The target is a chemokine interleukin-8-like domain-containing protein from Percomorphaceae.

Target sequence: MSLKILSIALLLLSSCCHSSARPGSKSPCCAVVTSVDMSPEVVGQTYSEQAARGPCVKAIIFNTEFGALCADPDARWVKDLTAKMMKV

Starting nanobody, numbered sequentially along the chain: EVQLVESGGGVVQPGGSLRLSCAASGSIYDIKLMAWYRQAPGKQRELVALITSRGFIGSADSVKGRFTISRVNAKDTVYLQMNSLRPEDTALYYCYMTQKRYDELSDYWGQGTLVTVSS

Predicted structure:
């Protein structure tokens, strides 16, 4: 592995672990998803899908009172909930 | 601005217990969610447990039955009671908060508190 690749990887890890990595700003995409059942917190009747691309992972995006929720498409609760909602 | 200060980390033997605390201070408006995340060396940061302003509690499957998140409303403080600790729970534990002011949501992270579970 070249020194430049290692330096970029260390820089990305440092930026990822920075204590103020996203203080109140929007994230461009879901980079991580959760399988935690958040059905009770989902609001509205719509969801969206994100295809895997670059740093972004395949995700179902729900709305909540605390912002966009990046959910694991393979989780049972996600499949059950999206069956009742409209994809946008 | 909000500051989140974690405490309670340390070294503990497998099977032991620790209680993490996170105090929020500064410009507190309408806290919507408080959570604990953790990151082990070489791994991605992962959600451990969360509690919402509506009283919903969620946790990762790997910690269900062992970790309990709670919140003291009057103090803007969240706790993580960790029981039956395992070596795989070794990680830097971060407090996280989302709050709302008017129509704007803001996210805040603590500096982290280290938990080491080893013999």
């Amino acid at each position: 592995m070249s020194l430049k690749i290692l330096s970029i990887a260390l820089l990305l890890l440092s930026s990822c672990c920075h204590s103020s990595a996203r203080p109140g700003s929007k994230s461009p995409c879901c980079a991580v998803v959760t399988s935690v059942d958040m059905s009770p917190e989902v609001v509205g009747q719509t969801y969206s899908e994100q295809a895997a691309r670059g740093p972004c992972v395949k995700a179902i995006i729900f709305n909540t009172e605390f912002g966009a929720l990046c959910a694991d498409p393979d989780a049972r609760w996600v499949k059950d909930l999206t069956a009742k909602m409209m994809k946008v | 601005e909000v500051q989140l200060v974690e405490s309670g980390g340390g070294v503990v033997q497998p099977g032991g217990s620790l209680r993490l605390s996170c105090a929020a201070s500064g410009s507190i408006y309408d806290i919507k969610l408080m959570a604990w995340y953790r990151q082990a060396p070489g791994k991605q940061r992962e959600l451990v447990a969360l509690i919402t302003s509506r009283g919903f509690i969620g946790s990762a499957d790997s910690v269900k039955g062992r970790f309990t998140i709670s919140r003291v409303n009057a103090k803007d403080t969240v706790y993580l009671q960790m029981n039956s600790l395992r070596p795989e729970d070794t990680a830097l534990y971060y407090c996280y908060m989302t709050q709302k002011r008017y129509d704007e949501l803001s996210d805040y992270w603590g500096q982290g508190t280290l938990v080491t579970v080893s013999s």

All structures and binding effects described here came from computer prediction, and none was measured in a laboratory.

The first design, R54L in CDR2, reduced predicted binding. The arginine had lightly touched target residues P40, E41, V43 and E65, and with leucine the nanobody could not be placed reliably. Two of those neighbours are acidic, so the positive charge may have mattered more than the faint contact suggested.

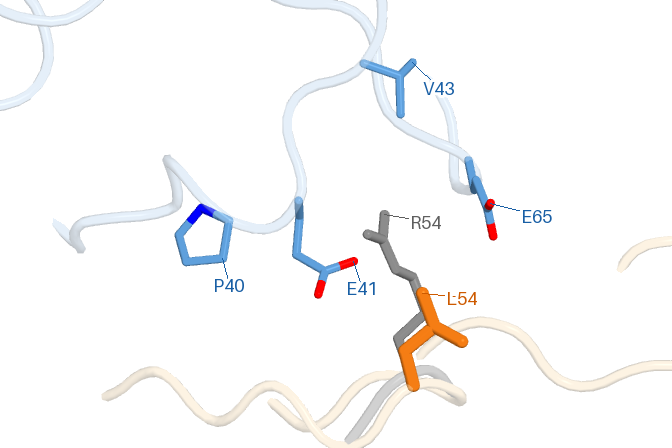
R54L overlaid on the parent pose near target P40, E41, V43 and E65, with the old side chain gray, the new one orange and target residues blue. Each close-up shows one of several predicted models, with close polar atoms joined by dashes; the text counts only contacts that most of the models share.

Predicted affinity also decreased with R54M/S106L, and the binding geometry was again uncertain. Methionine is long and flexible like arginine but offers the target's glutamates no charge. That fit the leucine result, although the mutation of CDR3's S106, which had no consistent contact, may have contributed.

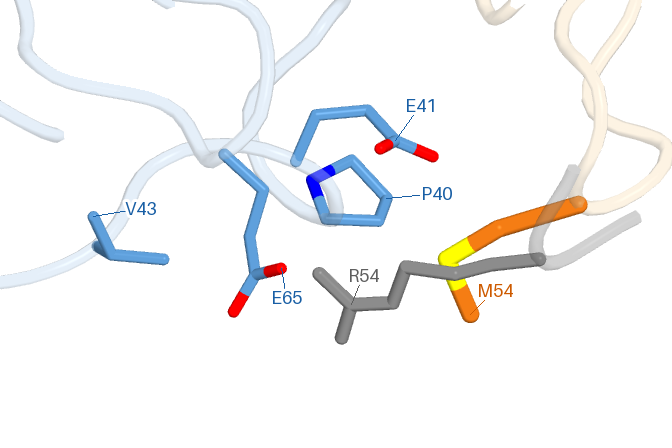
R54M beside target P40, E41, V43 and E65.

S106N left predicted binding essentially unchanged, so the starting nanobody remained the parent sequence. Neither serine nor asparagine engaged the target consistently. The nanobody moved and its D107 lost a salt bridge to target R22, a hint that this pairing was dispensable.

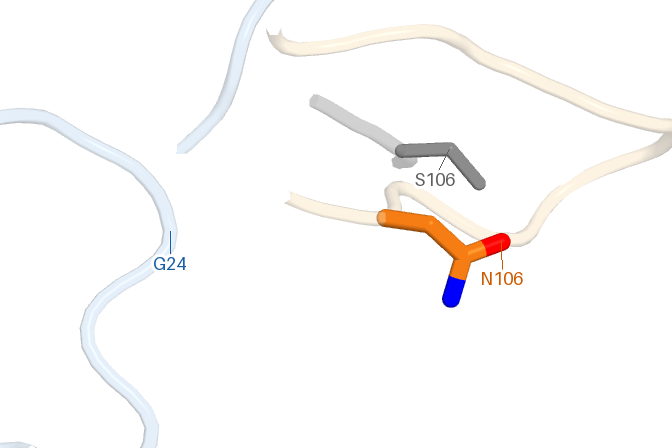
S106N near target G24.

With D107S in CDR3, predicted affinity increased. The aspartate had rested against target R22 and formed the salt bridge, whereas serine only grazed P23. The nanobody settled differently, bringing its framework residue L47 against target T34. Exposed salt bridges often contribute little because water competes for both charges, and releasing this one may have allowed a better overall fit. This design became the parent sequence.

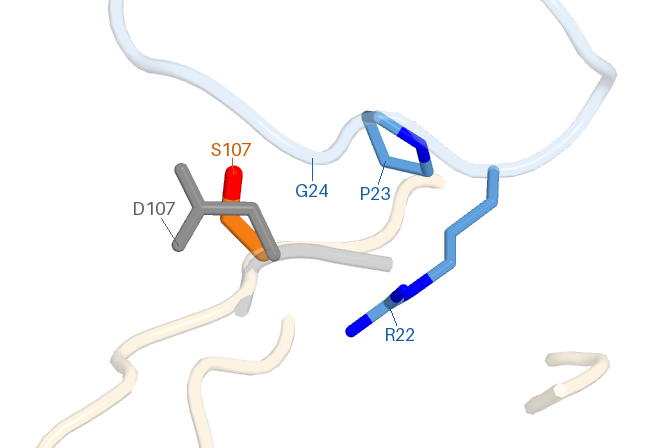
D107S with target R22, P23 and G24.

L105Q, also in CDR3, reduced predicted binding. Leucine had lain against target F66, but the polar glutamine only brushed F66 and G67. As the nanobody shifted, its K32 lost a salt bridge to E65, its T52 a hydrogen bond to E41, and its Q44 a contact with target V32. A hydrophobic partner for the F66 ring apparently helped steady the wider interface.

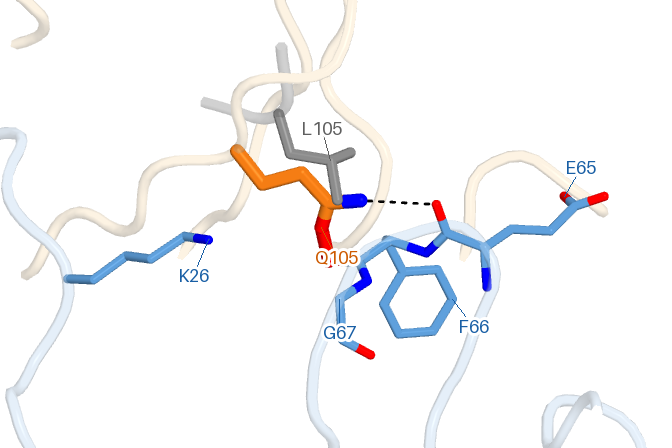
L105Q near target E65, F66 and G67.

Predicted affinity decreased with S107V. Serine's light touch on target P23 disappeared, valine found no lasting partner, and the repositioned nanobody lost the contact between its Q44 and target V32. A branched hydrophobic group seemed to have little to gain here.

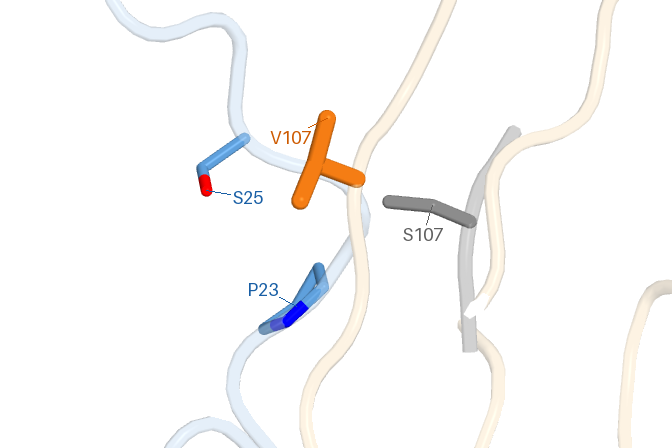
S107V near target P23 and S25.

For S59M/S106D, predicted binding was reduced. In CDR2, methionine skimmed target V36 just as serine had, while aspartate at 106 stayed disengaged. The nanobody moved and its Q44 again left target V32, but the loss could not be assigned to either mutation.

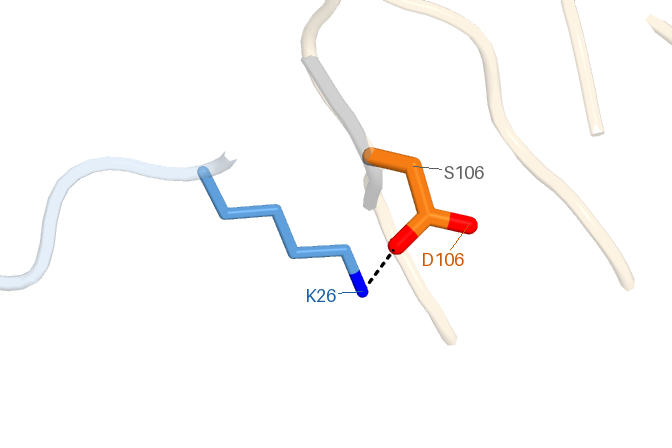
S106D near target K26, with the parent overlaid on the new pose.

S106Y lowered predicted affinity. Unlike serine, tyrosine reached target G24 and K26. In the altered pose, the nanobody's E1 met target A21 and P23, and its V2 formed a backbone hydrogen bond with R22. However, nanobody K32 lost its salt bridge to E65, and Q44 parted from target V32. The new contacts evidently did not make up for the arrangement they displaced.

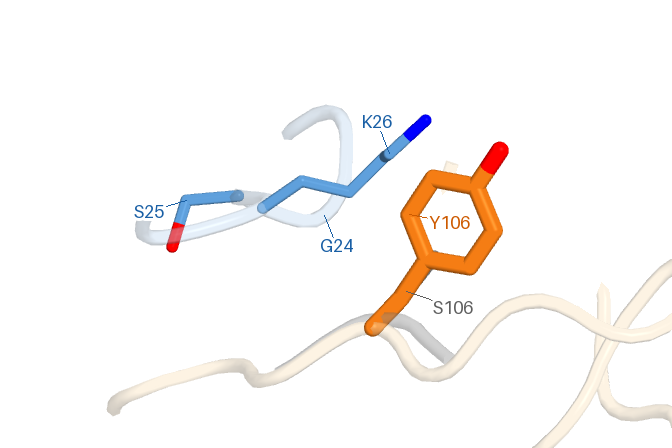
S106Y beside target G24, S25 and K26, with the parent overlaid on the new pose.

L33D in CDR1 sharply reduced predicted binding. Leucine had been another hydrophobic partner for target F66, and aspartate left no dependable model of the complex. Burying a carboxylate against an aromatic ring is costly, and the neighbouring target E65 may have added repulsion.

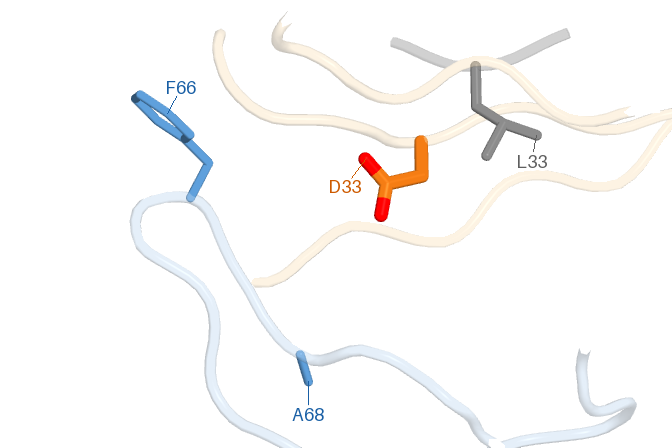
L33D with target F66 and A68.

Predicted affinity fell with L50F/Y108L. In CDR2, phenylalanine kept leucine's contact with target M38 and added V36, while neither residue at CDR3 position 108 held a contact. The larger ring may have nudged the nanobody into its new position, or Y108 may have supported the loop; the contacts did not settle which.

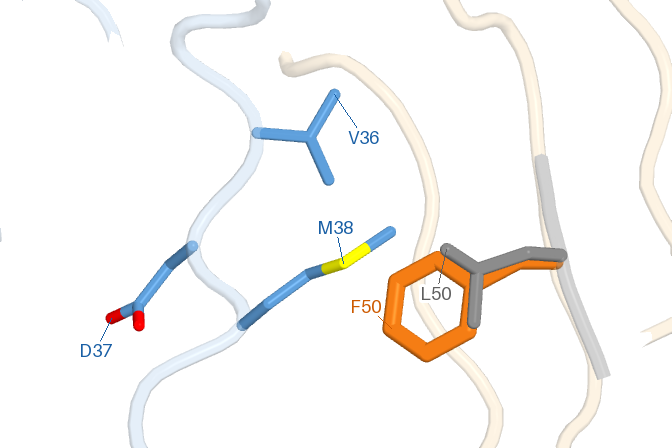
L50F beside target V36, D37 and M38, with the parent overlaid on the new pose.

E104Y/S107I brought a large decrease in predicted affinity, with no trustworthy placement of the nanobody. In its CDR3, E104 had lacked a regular partner and S107 had only grazed target P23. Isoleucine echoed the unfavorable valine at 107, but replacing a charge with an aromatic ring at 104 could also have been responsible.

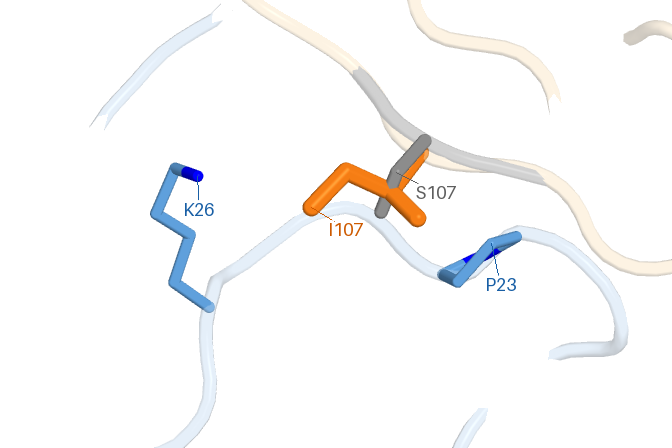
S107I overlaid on the parent pose near target P23 and K26.

With K32R/S53L, predicted binding was reduced. In CDR1, arginine preserved lysine's salt bridge to target E65 and its contact with F66. In CDR2, position 53 stayed clear of the target with either side chain. The nanobody shifted, but these contacts offered no explanation for the decrease.

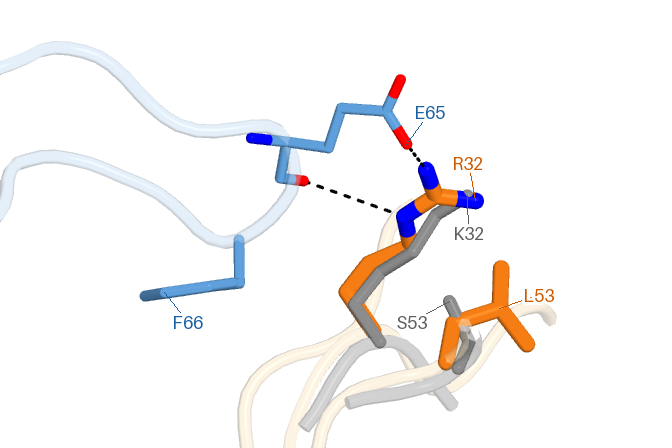
K32R/S53L with target E65 and F66.

T98L in CDR3 greatly decreased predicted affinity. Threonine had just reached target F66, and with leucine the complex could not be modelled with confidence. Although a hydrophobic group should suit that ring, leucine extends further than threonine and may not have fitted.

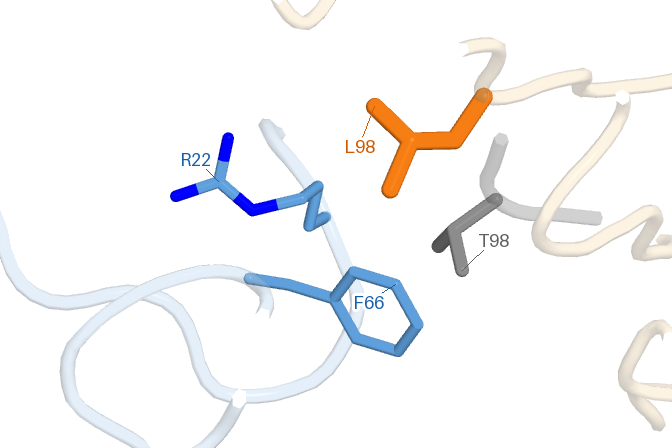
T98L near target R22 and F66.

T98V/S106T improved predicted binding and was carried into the parent sequence. With a shift in the nanobody's position, valine sat against target F66 where threonine had only brushed it, while position 106 still had no consistent partner. Valine has nearly threonine's shape, with a methyl replacing the hydroxyl, so it plausibly added hydrophobic contact without crowding. Neither mutation was tested alone, leaving the credit unresolved.

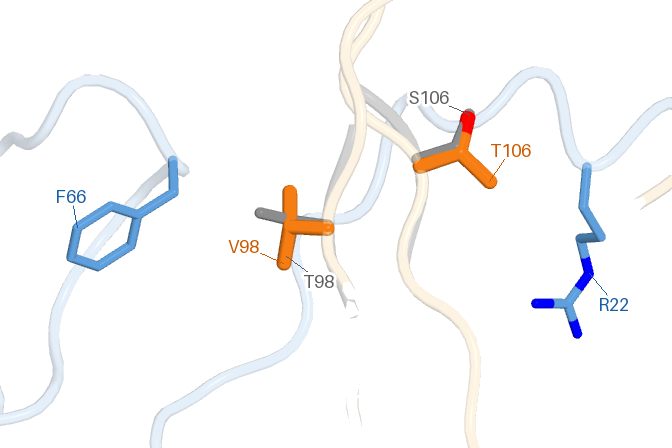
T98V/S106T with target R22 and F66.

Predicted affinity increased with L33A, which also joined the parent sequence. Alanine kept leucine's contact with target F66, and the nanobody adjusted so that its L50 reached the ring too. Unlike aspartate, alanine kept the site nonpolar, and its smaller size probably let F66 nestle further in.

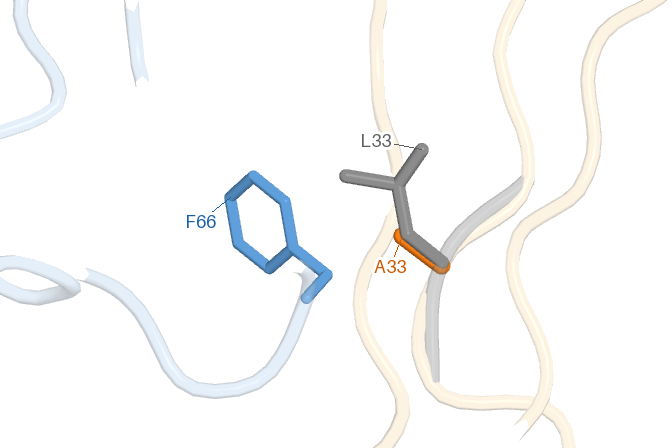
L33A beside target F66, with the parent overlaid on the new pose.

A33V/V98Y strongly reduced predicted binding and left the binding geometry unresolved. Both original side chains had touched target F66, and both replacements were larger. Crowding around the ring was a likely cause, consistent with T98L, though the two effects could not be separated.

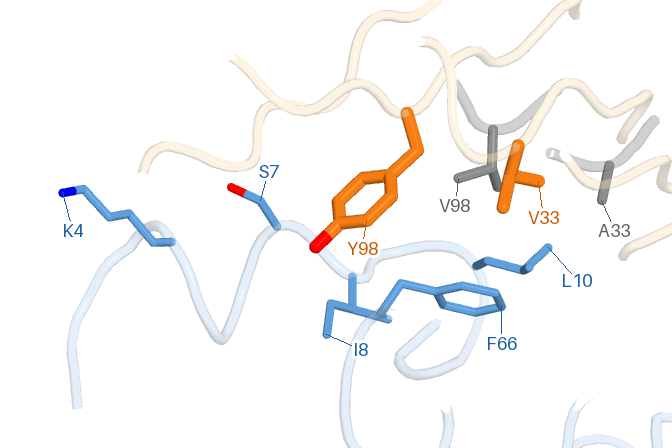
A33V/V98Y with target K4, S7, I8, L10 and F66.

The best design overall was L33A/T98V/S106T/D107S. Its predicted binding was far better than that of the starting nanobody, with moderate confidence in the modelled interface.

Final sequence: EVQLVESGGGVVQPGGSLRLSCAASGSIYDIKAMAWYRQAPGKQRELVALITSRGFIGSADSVKGRFTISRVNAKDTVYLQMNSLRPEDTALYYCYMVQKRYDELTSYWGQGTLVTVSS

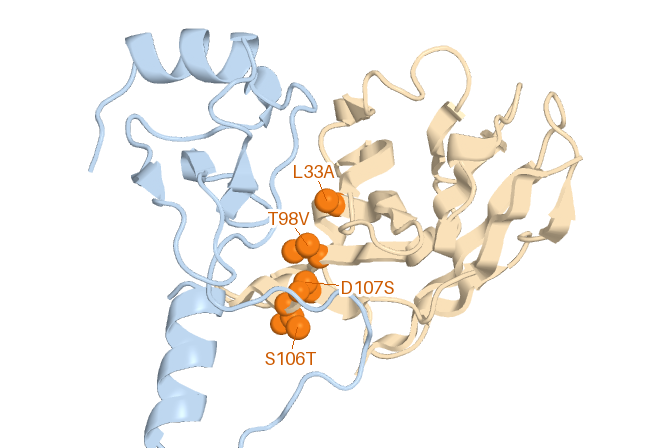
The final complex, with the target pale blue, the nanobody pale orange and side chains that differ from the start shown as orange spheres.

The predictions favored, above all, a snug, largely hydrophobic pocket for target F66, lined by nanobody K32, A33, L50, T52, V98 and L105. The preferred side chains were small and nonpolar at 33, compact at 98 and hydrophobic at 105. Charge at 33, extra length at 98 and a polar residue at 105 all lowered predicted affinity.

Beside that pocket, the models favored arginine at nanobody position 54, which in the final design formed salt bridges with target E41 and E65 and a hydrogen bond to the P40 backbone. Nanobody F56 covered target M38, P40 and E41, with L50 also meeting M38. The framework completed the interface, placing Q44 against target V32, L47 against T34 and V36, and W109 against R22.

At nanobody positions 106 and 107, the predictions leaned toward small, neutral, polar residues and away from tyrosine at 106 or branched hydrophobics at 107. Neither the original salt bridge to target R22 nor extra contacts near G24 were worth as much in the models as a good fit around F66 and its acidic neighbours.